# A helical minibinder for an Oceanospirillaceae Roadblock/LAMTOR2 domain-containing protein

This site on a Roadblock/LAMTOR2 domain-containing protein from Oceanospirillaceae posed a problem of mixed chemistry. Hydrophobic side chains on its helices lay among charged residues and polar loop backbone, and covering such a surface displaces water from both kinds of group.

Target sequence: MNKRWTQVLNQSRGNQSMQYANSRYANAEMIAATLKRMVKSANGTIMSAAAMTTDGFIIGSALRDETNQDTFAAMNASLLVLAQRTSEEVAIGELKQVMVQGSEGVMHLTHIGSDAVLAVATDPSANMGRILLETRSISVRIQEYLNAGQNDPKTEEVSPNNSGPAASGQN

Starting binder, 74 residues: SIEERGDAAAALLEYIEEEYGDDMDDEDKEFYRVMKNLFRVFKKEYEKGEDPELPESLLDILFILLEVFLKSNQ

This is the structural model for those sequences.
């Protein structure tokens, strides 16, 4: 039995909880489809995108096939917690976004609400104002899918008292 | 060795859980969960054995995070 490092991971409960949260996102397919449409409609300006938990777990993605998704998500979550600490250290307030500019592209990390993160990688020629507007629009859409997976808004529509008064008026 | 570095990282994560567990605010809890997930991915890549440099890089990042966390919470 391989017990190396099992205890620190709280293996059965911790791993199940994180993987269960990912499988519990019934709208993960909708999130992935939304990201894939954004990448496709950009005609090469947006090269890839992913939504992940702030803990570094993929929720939905439109990443290149060669991308190691678990490593990608864990590294970006690590980058974000360091960036948040840096923002506090230099007193510039709450972290709004992280931009990683390389010679062959730009990656943008922004929050989707309090619990998720959007990563978008763009061509170096991309108009950054337009990319930021697009990511805000997509983040709102994804947040709606995340909220719908957590909450059932139909609880108010299934009021048990609505049928009682209407029935009494018919006779 | 990579195994010794992994053992050290695991021990530090356990230390943090024991010393700060119920006393962490939400930001520290999120930071801690990020570190645990990074360690999980390190273990996964170490066990795969497909890229010998990747597990080392993941540990490098993790030790930076551990240092930042511990210094912020002394």
């Amino acid at each position: 039995m391989n017990k190396r490092w099992t205890q620190v991971l709280n293996q059965s409960r911790g791993n199940q909880s994180m993987q269960y949260a990912n499988s519990r996102y019934a709208n993960a397919e909708m999130i992935a489809a939304t990201l894939k449409r954004m990448v496709k409609s950009a005609n090469g300006t947006i090269m890839s995108a992913a939504a992940m938990t702030t803990d570094g777990f993929i929720i939905g993605s439109a990443l290149r096939d060669e991308t190691n998704q678990d490593t990608f998500a864990a590294m970006n979550a690590s980058l974000l917690v360091l960036a948040q600490r840096t923002s506090e250290e230099v007193a510039i307030g709450e972290l709004k976004q992280v931009m990683v500019q390389g010679s062959e592209g730009v990656m943008h990390l922004t929050h989707i609400g309090s619990d998720a993160v959007l990563a978008v990688a763009t061509d170096p020629s991309a108009n950054m104002g337009r990319i930021l507007l697009e990511t805000r629009s997509i983040s709102v859409r994804i947040q709606e899918y995340l909220n719908a997976g957590q909450n059932d808004p139909k609880t108010e529509e299934v009021s048990p008292n609505n049928s009682g008064p209407a029935a009494s008026g018919q006779n | 060795s990579i195994e010794e570095r992994g053992d050290a990282a695991a021990a530090l994560l356990e230390y943090i859980e024991e010393e700060y567990g119920d006393d962490m605010d939400d930001e520290d809890k999120e930071f801690y969960r990020v570190m645990k997930n990074l360690f999980r991915v390190f273990k996964k890549e170490y066990e795969k054995g497909e890229d010998p440099e990747l597990p080392e890089s993941l540990l490098d990042i993790l030790f930076i995070l551990l240092e930042v966390f511990l210094k912020s919470n002394q």

All structures and binding effects here were computed, and however plausible, none was measured. Every substitution was in the binder, and each variant was built from and compared with the best design so far.

## The target's N-terminal helix

The first variant carried K36→Q and L38→V in helix 2, and the predicted verdict was stabilizing for binding. K36 had rested against target L9, whereas glutamine hydrogen-bonded to the backbone of target V8 and Q11. Position 38 only grazed target A74 and S78 with either side chain. Binder Y32 also gained a hydrogen bond to target Q11, so new polar contacts may have helped, though neither substitution was tested alone. Both were kept.

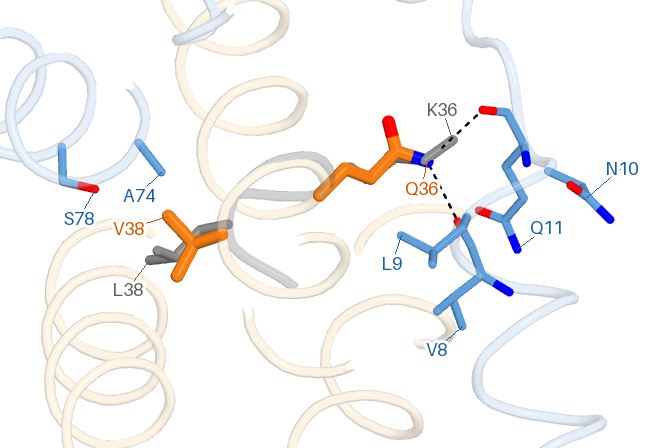
K36→Q and L38→V near target V8, Q11, A74 and S78, with old side chains gray, new ones orange and target residues blue. In every panel, a dashed line is a polar contact in that particular model; only those that persist from model to model count as bonds in the text.

Introduced into the best design so far, E14→L and E17→Q in helix 1 produced a predicted gain in binding. The glutamates gave up salt bridges to target R4 and R13, respectively. L14 lay against target R4, Q7 and V8, while Q17 stayed against target Q11. Broader nonpolar packing perhaps outweighed the ion pairs, which often contribute little when exposed to water. Both substitutions were carried forward.

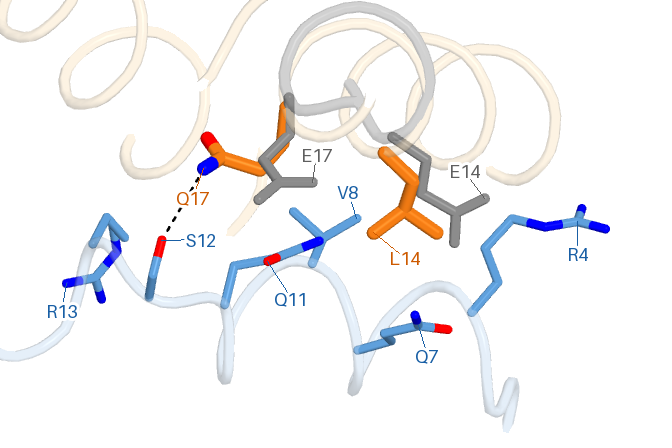
E14→L and E17→Q beside target R4, Q7, V8, Q11 and R13.

## Binder helix 2 and the target's T54–F57 loop

The model estimated that N37→A with K43→E greatly diminished binding. N37 had hydrogen-bonded to the backbone of target D55 and G56 and leaned on F57; alanine, lacking the amide, hardly reached D55. E43 retained contact with target W5 and added M1 and L9, bringing a negative charge beside hydrophobic groups. Either change could have been costly, and neither was kept.

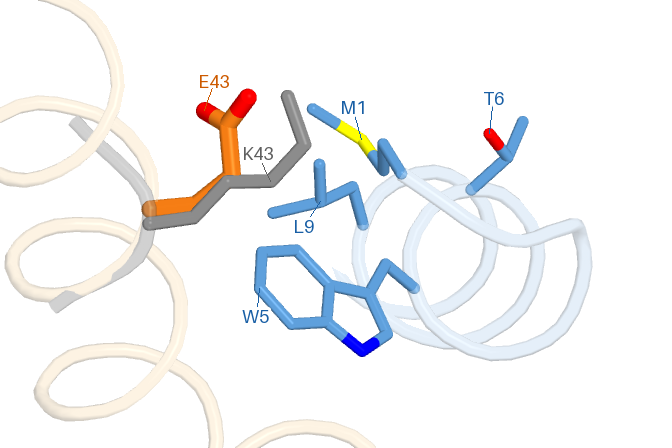
K43→E beside target M1, W5 and L9.

With L14→N and V34→W, the binder was expected to bind far less strongly, and the pair was dropped. L14 had covered target R4, Q7 and V8, and V34 had nestled among target D55, A77, S78 and V81. The variant could not be placed reliably on the target, so its contacts were unknown. Tryptophan may simply have been too large for the valine's space.

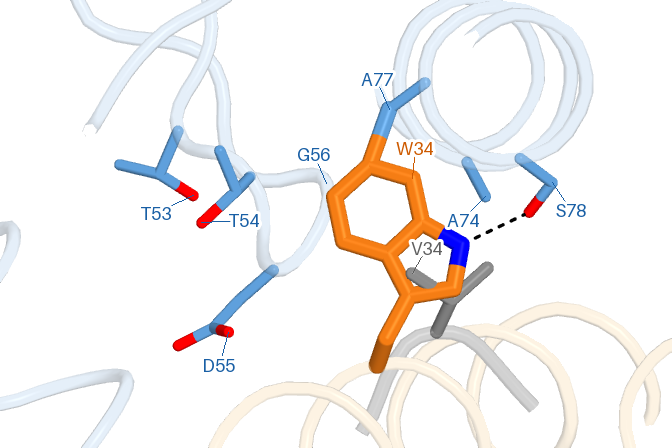
V34→W with target T54, D55, A77 and S78.

What N37→Y and K44→R did, basically, was sharply reduce predicted binding. R44 preserved the salt bridge to target D70. Y37 hydrogen-bonded to target G56 and D70 but lost the bond to the D55 backbone, and binder R40 lost its contacts with target F57 and D70. The bulky ring plausibly disturbed the fit around the loop. The variant was set aside.

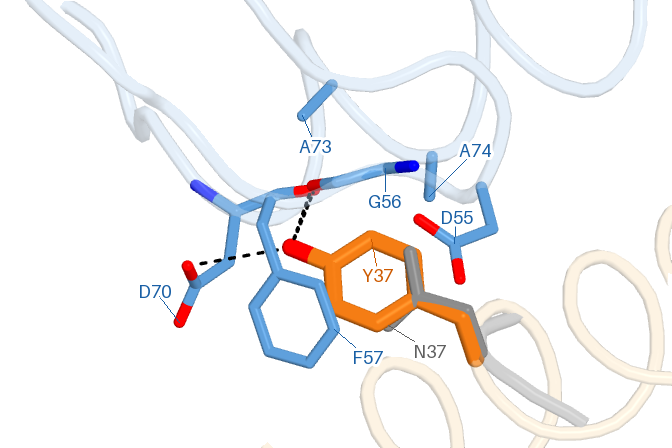
N37→Y among target D55, G56, F57, D70 and A74.

For E30→L with K43→V, the computed verdict was stabilizing for binding. E30 had touched and hydrogen-bonded to target T54; leucine traded that bond for packing across T54, D55 and V81, and removed a negative charge near D55. V43 touched target L9 as well as W5. Nonpolar side chains seemed to suit these patches, although their separate contributions were unresolved. Both joined the best design so far.

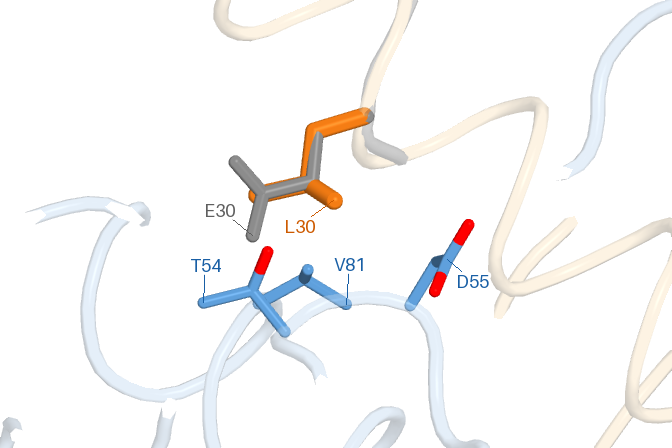
E30→L beside target T54, D55 and V81.

## Around target W5 and the neighboring loop

Placed in that design, N37→H and F42→V produced a loss in modelled binding and were not retained. Histidine kept the hydrogen bond to the backbone of target G56 but not D55. Valine made no lasting target contact where F42 had met W5. Either the missing bond or the missing aromatic ring could account for the loss.

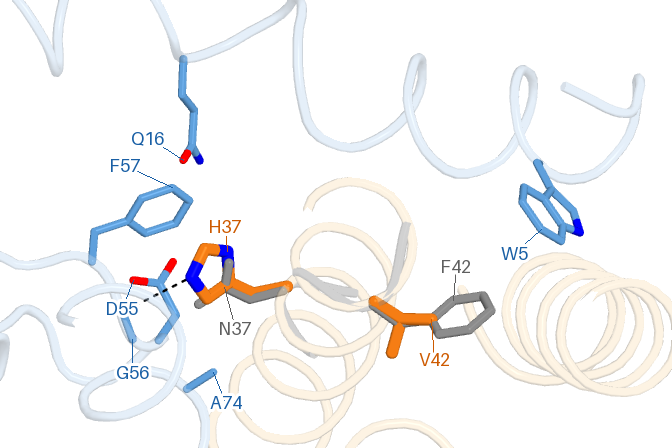
N37→H and F42→V with target W5, D55, G56 and F57.

By the model's estimate, A10→I with F42→N diminished binding. Isoleucine extended position 10's contact from target R4 to W5 and V8, but N42 no longer held against W5, and binder L14 lost target R4. This again suggested a need for a large side chain at 42, without isolating it. The pair was discarded.

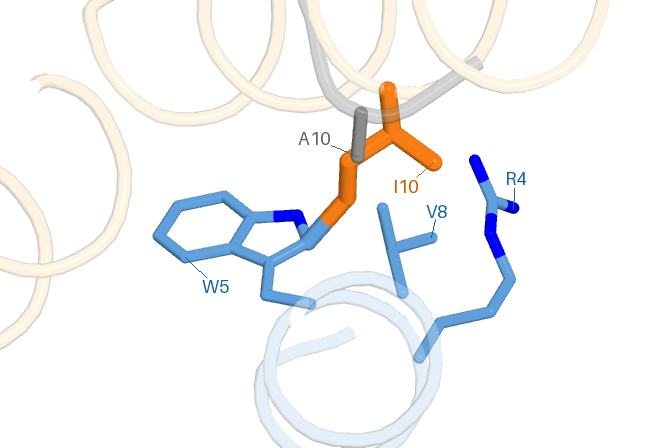
A10→I beside target R4, W5 and V8.

Given E3→S and E47→L, the binder was predicted to bind about as strongly as before. Position 3 only brushed target W5, and position 47 target M1, before and after, so both probably lay too far out to matter much. Neither change was adopted.

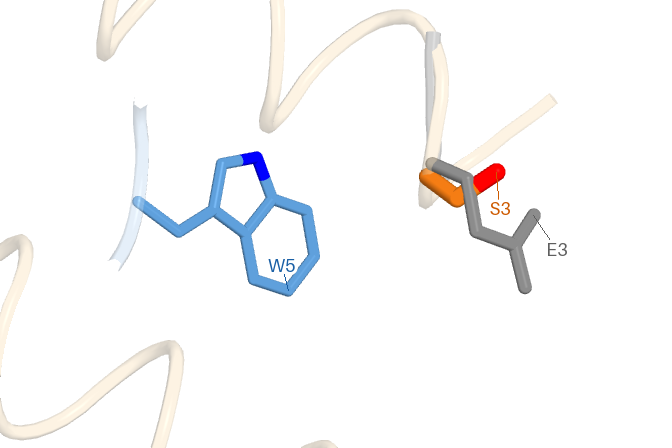
E3→S near target W5.

In essence, D7→N and L14→I left predicted binding as it was, and were not kept. N7 lost the salt bridge to target R4, retained a hydrogen bond to N2 and added one to W5, possibly an even trade. I14 covered the same target residues as leucine.

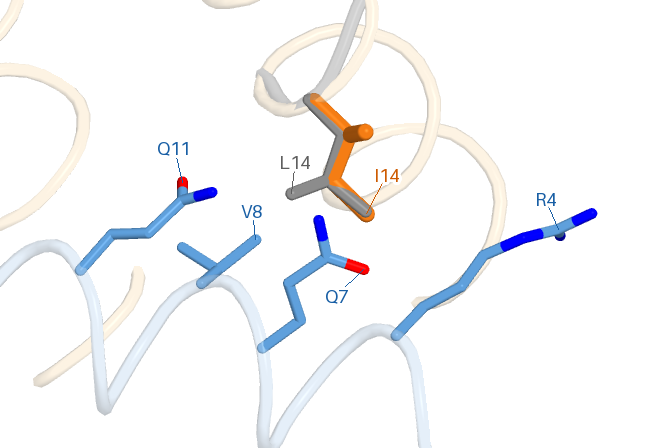
L14→I beside target R4, Q7 and V8.

The variant with D7→Y and V41→N was computed to be destabilizing for binding and was dropped. Tyrosine lay against target R4 and hydrogen-bonded to it, but gave up the salt bridge and the bond to target N2. N41 touched target D70 and T71 as valine had, perhaps partly burying an amide without a partner. Either could have contributed.

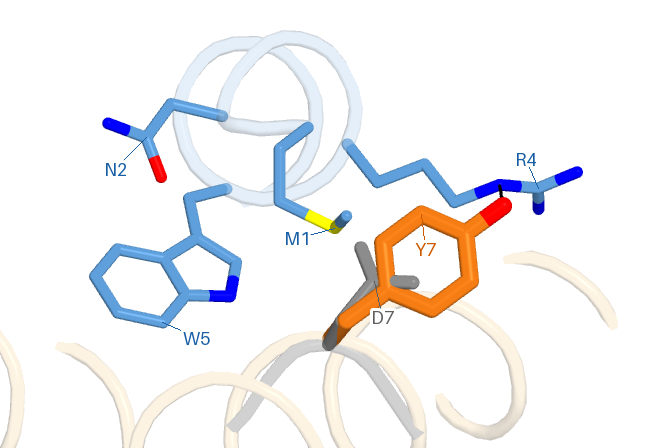
D7→Y near target N2, R4 and W5.

## Along binder helix 2 and adjoining helix 1

Introducing L30→F and Q36→H produced a large loss in predicted binding, so neither was kept. F30 met the same target residues as leucine. H36 exchanged contact with target S12 and a hydrogen bond to N15 for contacts with V8 and Q11, including a bond to the V8 backbone. Binder R33 lost target N15, and binder V34 lost target S78. The rings may have shifted helix 2, but the contacts did not clearly explain so large a loss.

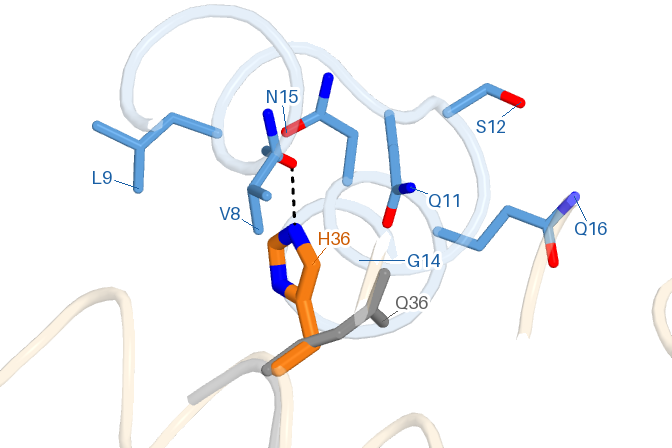
Q36→H among target V8, Q11, S12 and N15.

The model estimated that E27→S with F42→W made little difference to binding. Serine gave up a salt bridge to target R85 but also relieved a like-charge approach to E88, effects that may have cancelled. W42 maintained the aromatic contact with target W5, although binder V43 lost its own. The best design so far stood.

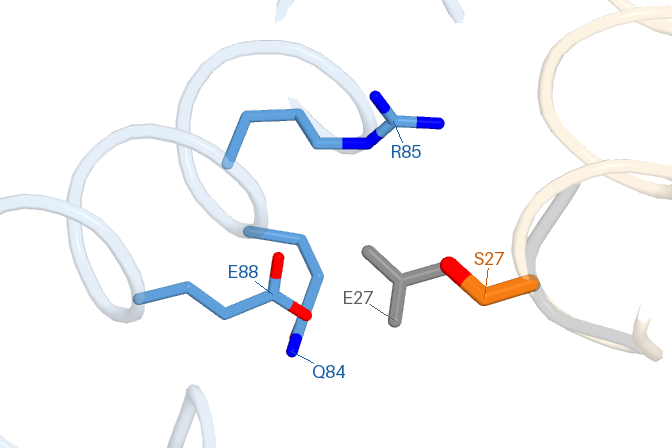
E27→S near target Q84, R85 and E88.

Edited by L14→Q and Q36→R, the binder was expected to hold the target about as tightly. Q14 still lay against target R4 and V8 and hydrogen-bonded to Q7. R36 left target S12 and N15 to bond with the backbone of V8 and L9. Since H36 had moved similarly, that move alone seemed unlikely to explain the histidine variant's loss. The pair was not carried forward.

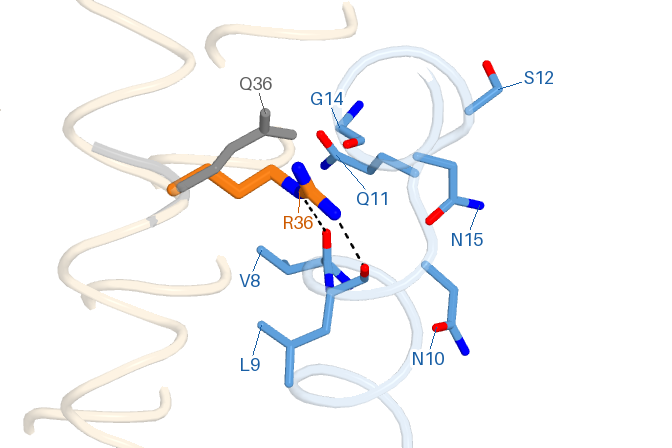
Q36→R among target V8, L9, Q11, S12 and N15.

The net effect of D7→I and V34→N was a steep reduction in predicted binding, and both were rejected. Isoleucine lost the hydrogen bond to target N2 and the salt bridge to R4. N34 bonded to the backbone of target T54 but withdrew from S78 and V81, and binder L30 also lost target V81. The new bond apparently could not repay the combined losses.

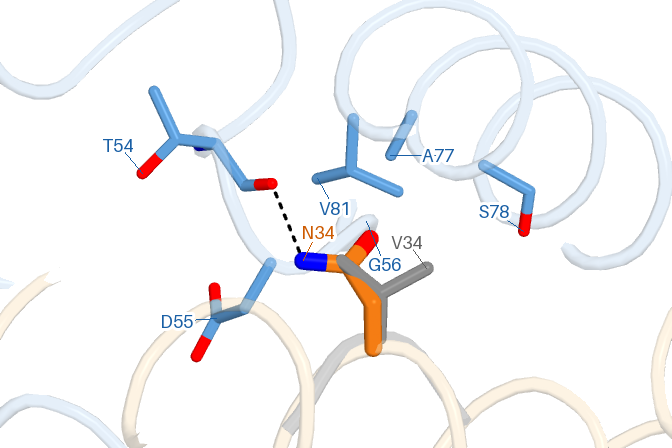
V34→N among target T54, D55, A77, S78 and V81.

## The whole interface

The best design overall combined E14→L, E17→Q, E30→L, K36→Q, L38→V and K43→V. It was predicted to bind far better than the start, with a confidently modelled interface.

Final sequence: SIEERGDAAAALLLYIQEEYGDDMDDEDKLFYRVMQNVFRVFVKEYEKGEDPELPESLLDILFILLEVFLKSNQ

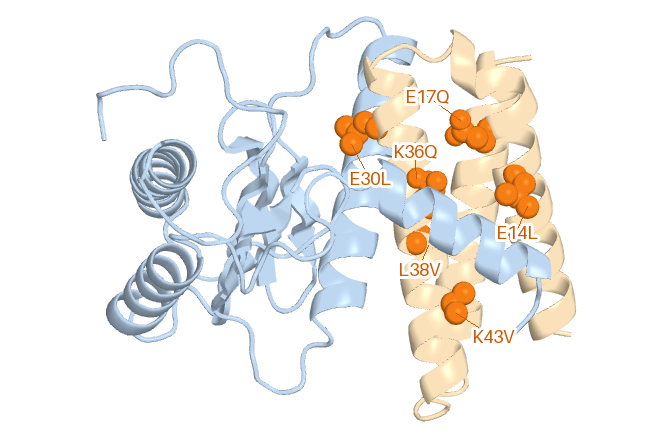
The final complex, with the target pale blue, the binder pale orange and side chains that differ from the start as orange spheres.

Because substitutions came in pairs, preferences at single positions remained inferences. The predictions favored an interface centered on binder helix 2: leucine at 30 and a compact valine at 34 against target D55 and V81, asparagine at 37 bonding to the backbone of target D55 and G56, and an aromatic residue at 42 with valine at 43 against target W5. They also favored a small polar side chain at binder position 7 and a flexible hydrogen-bond donor, glutamine or arginine, at 36. Position 14 accepted leucine, isoleucine or glutamine, all uncharged. The predictions argued against replacing binder N37, putting a bulky or polar residue at 34, shrinking 42, or placing rings at 30 and 36 together.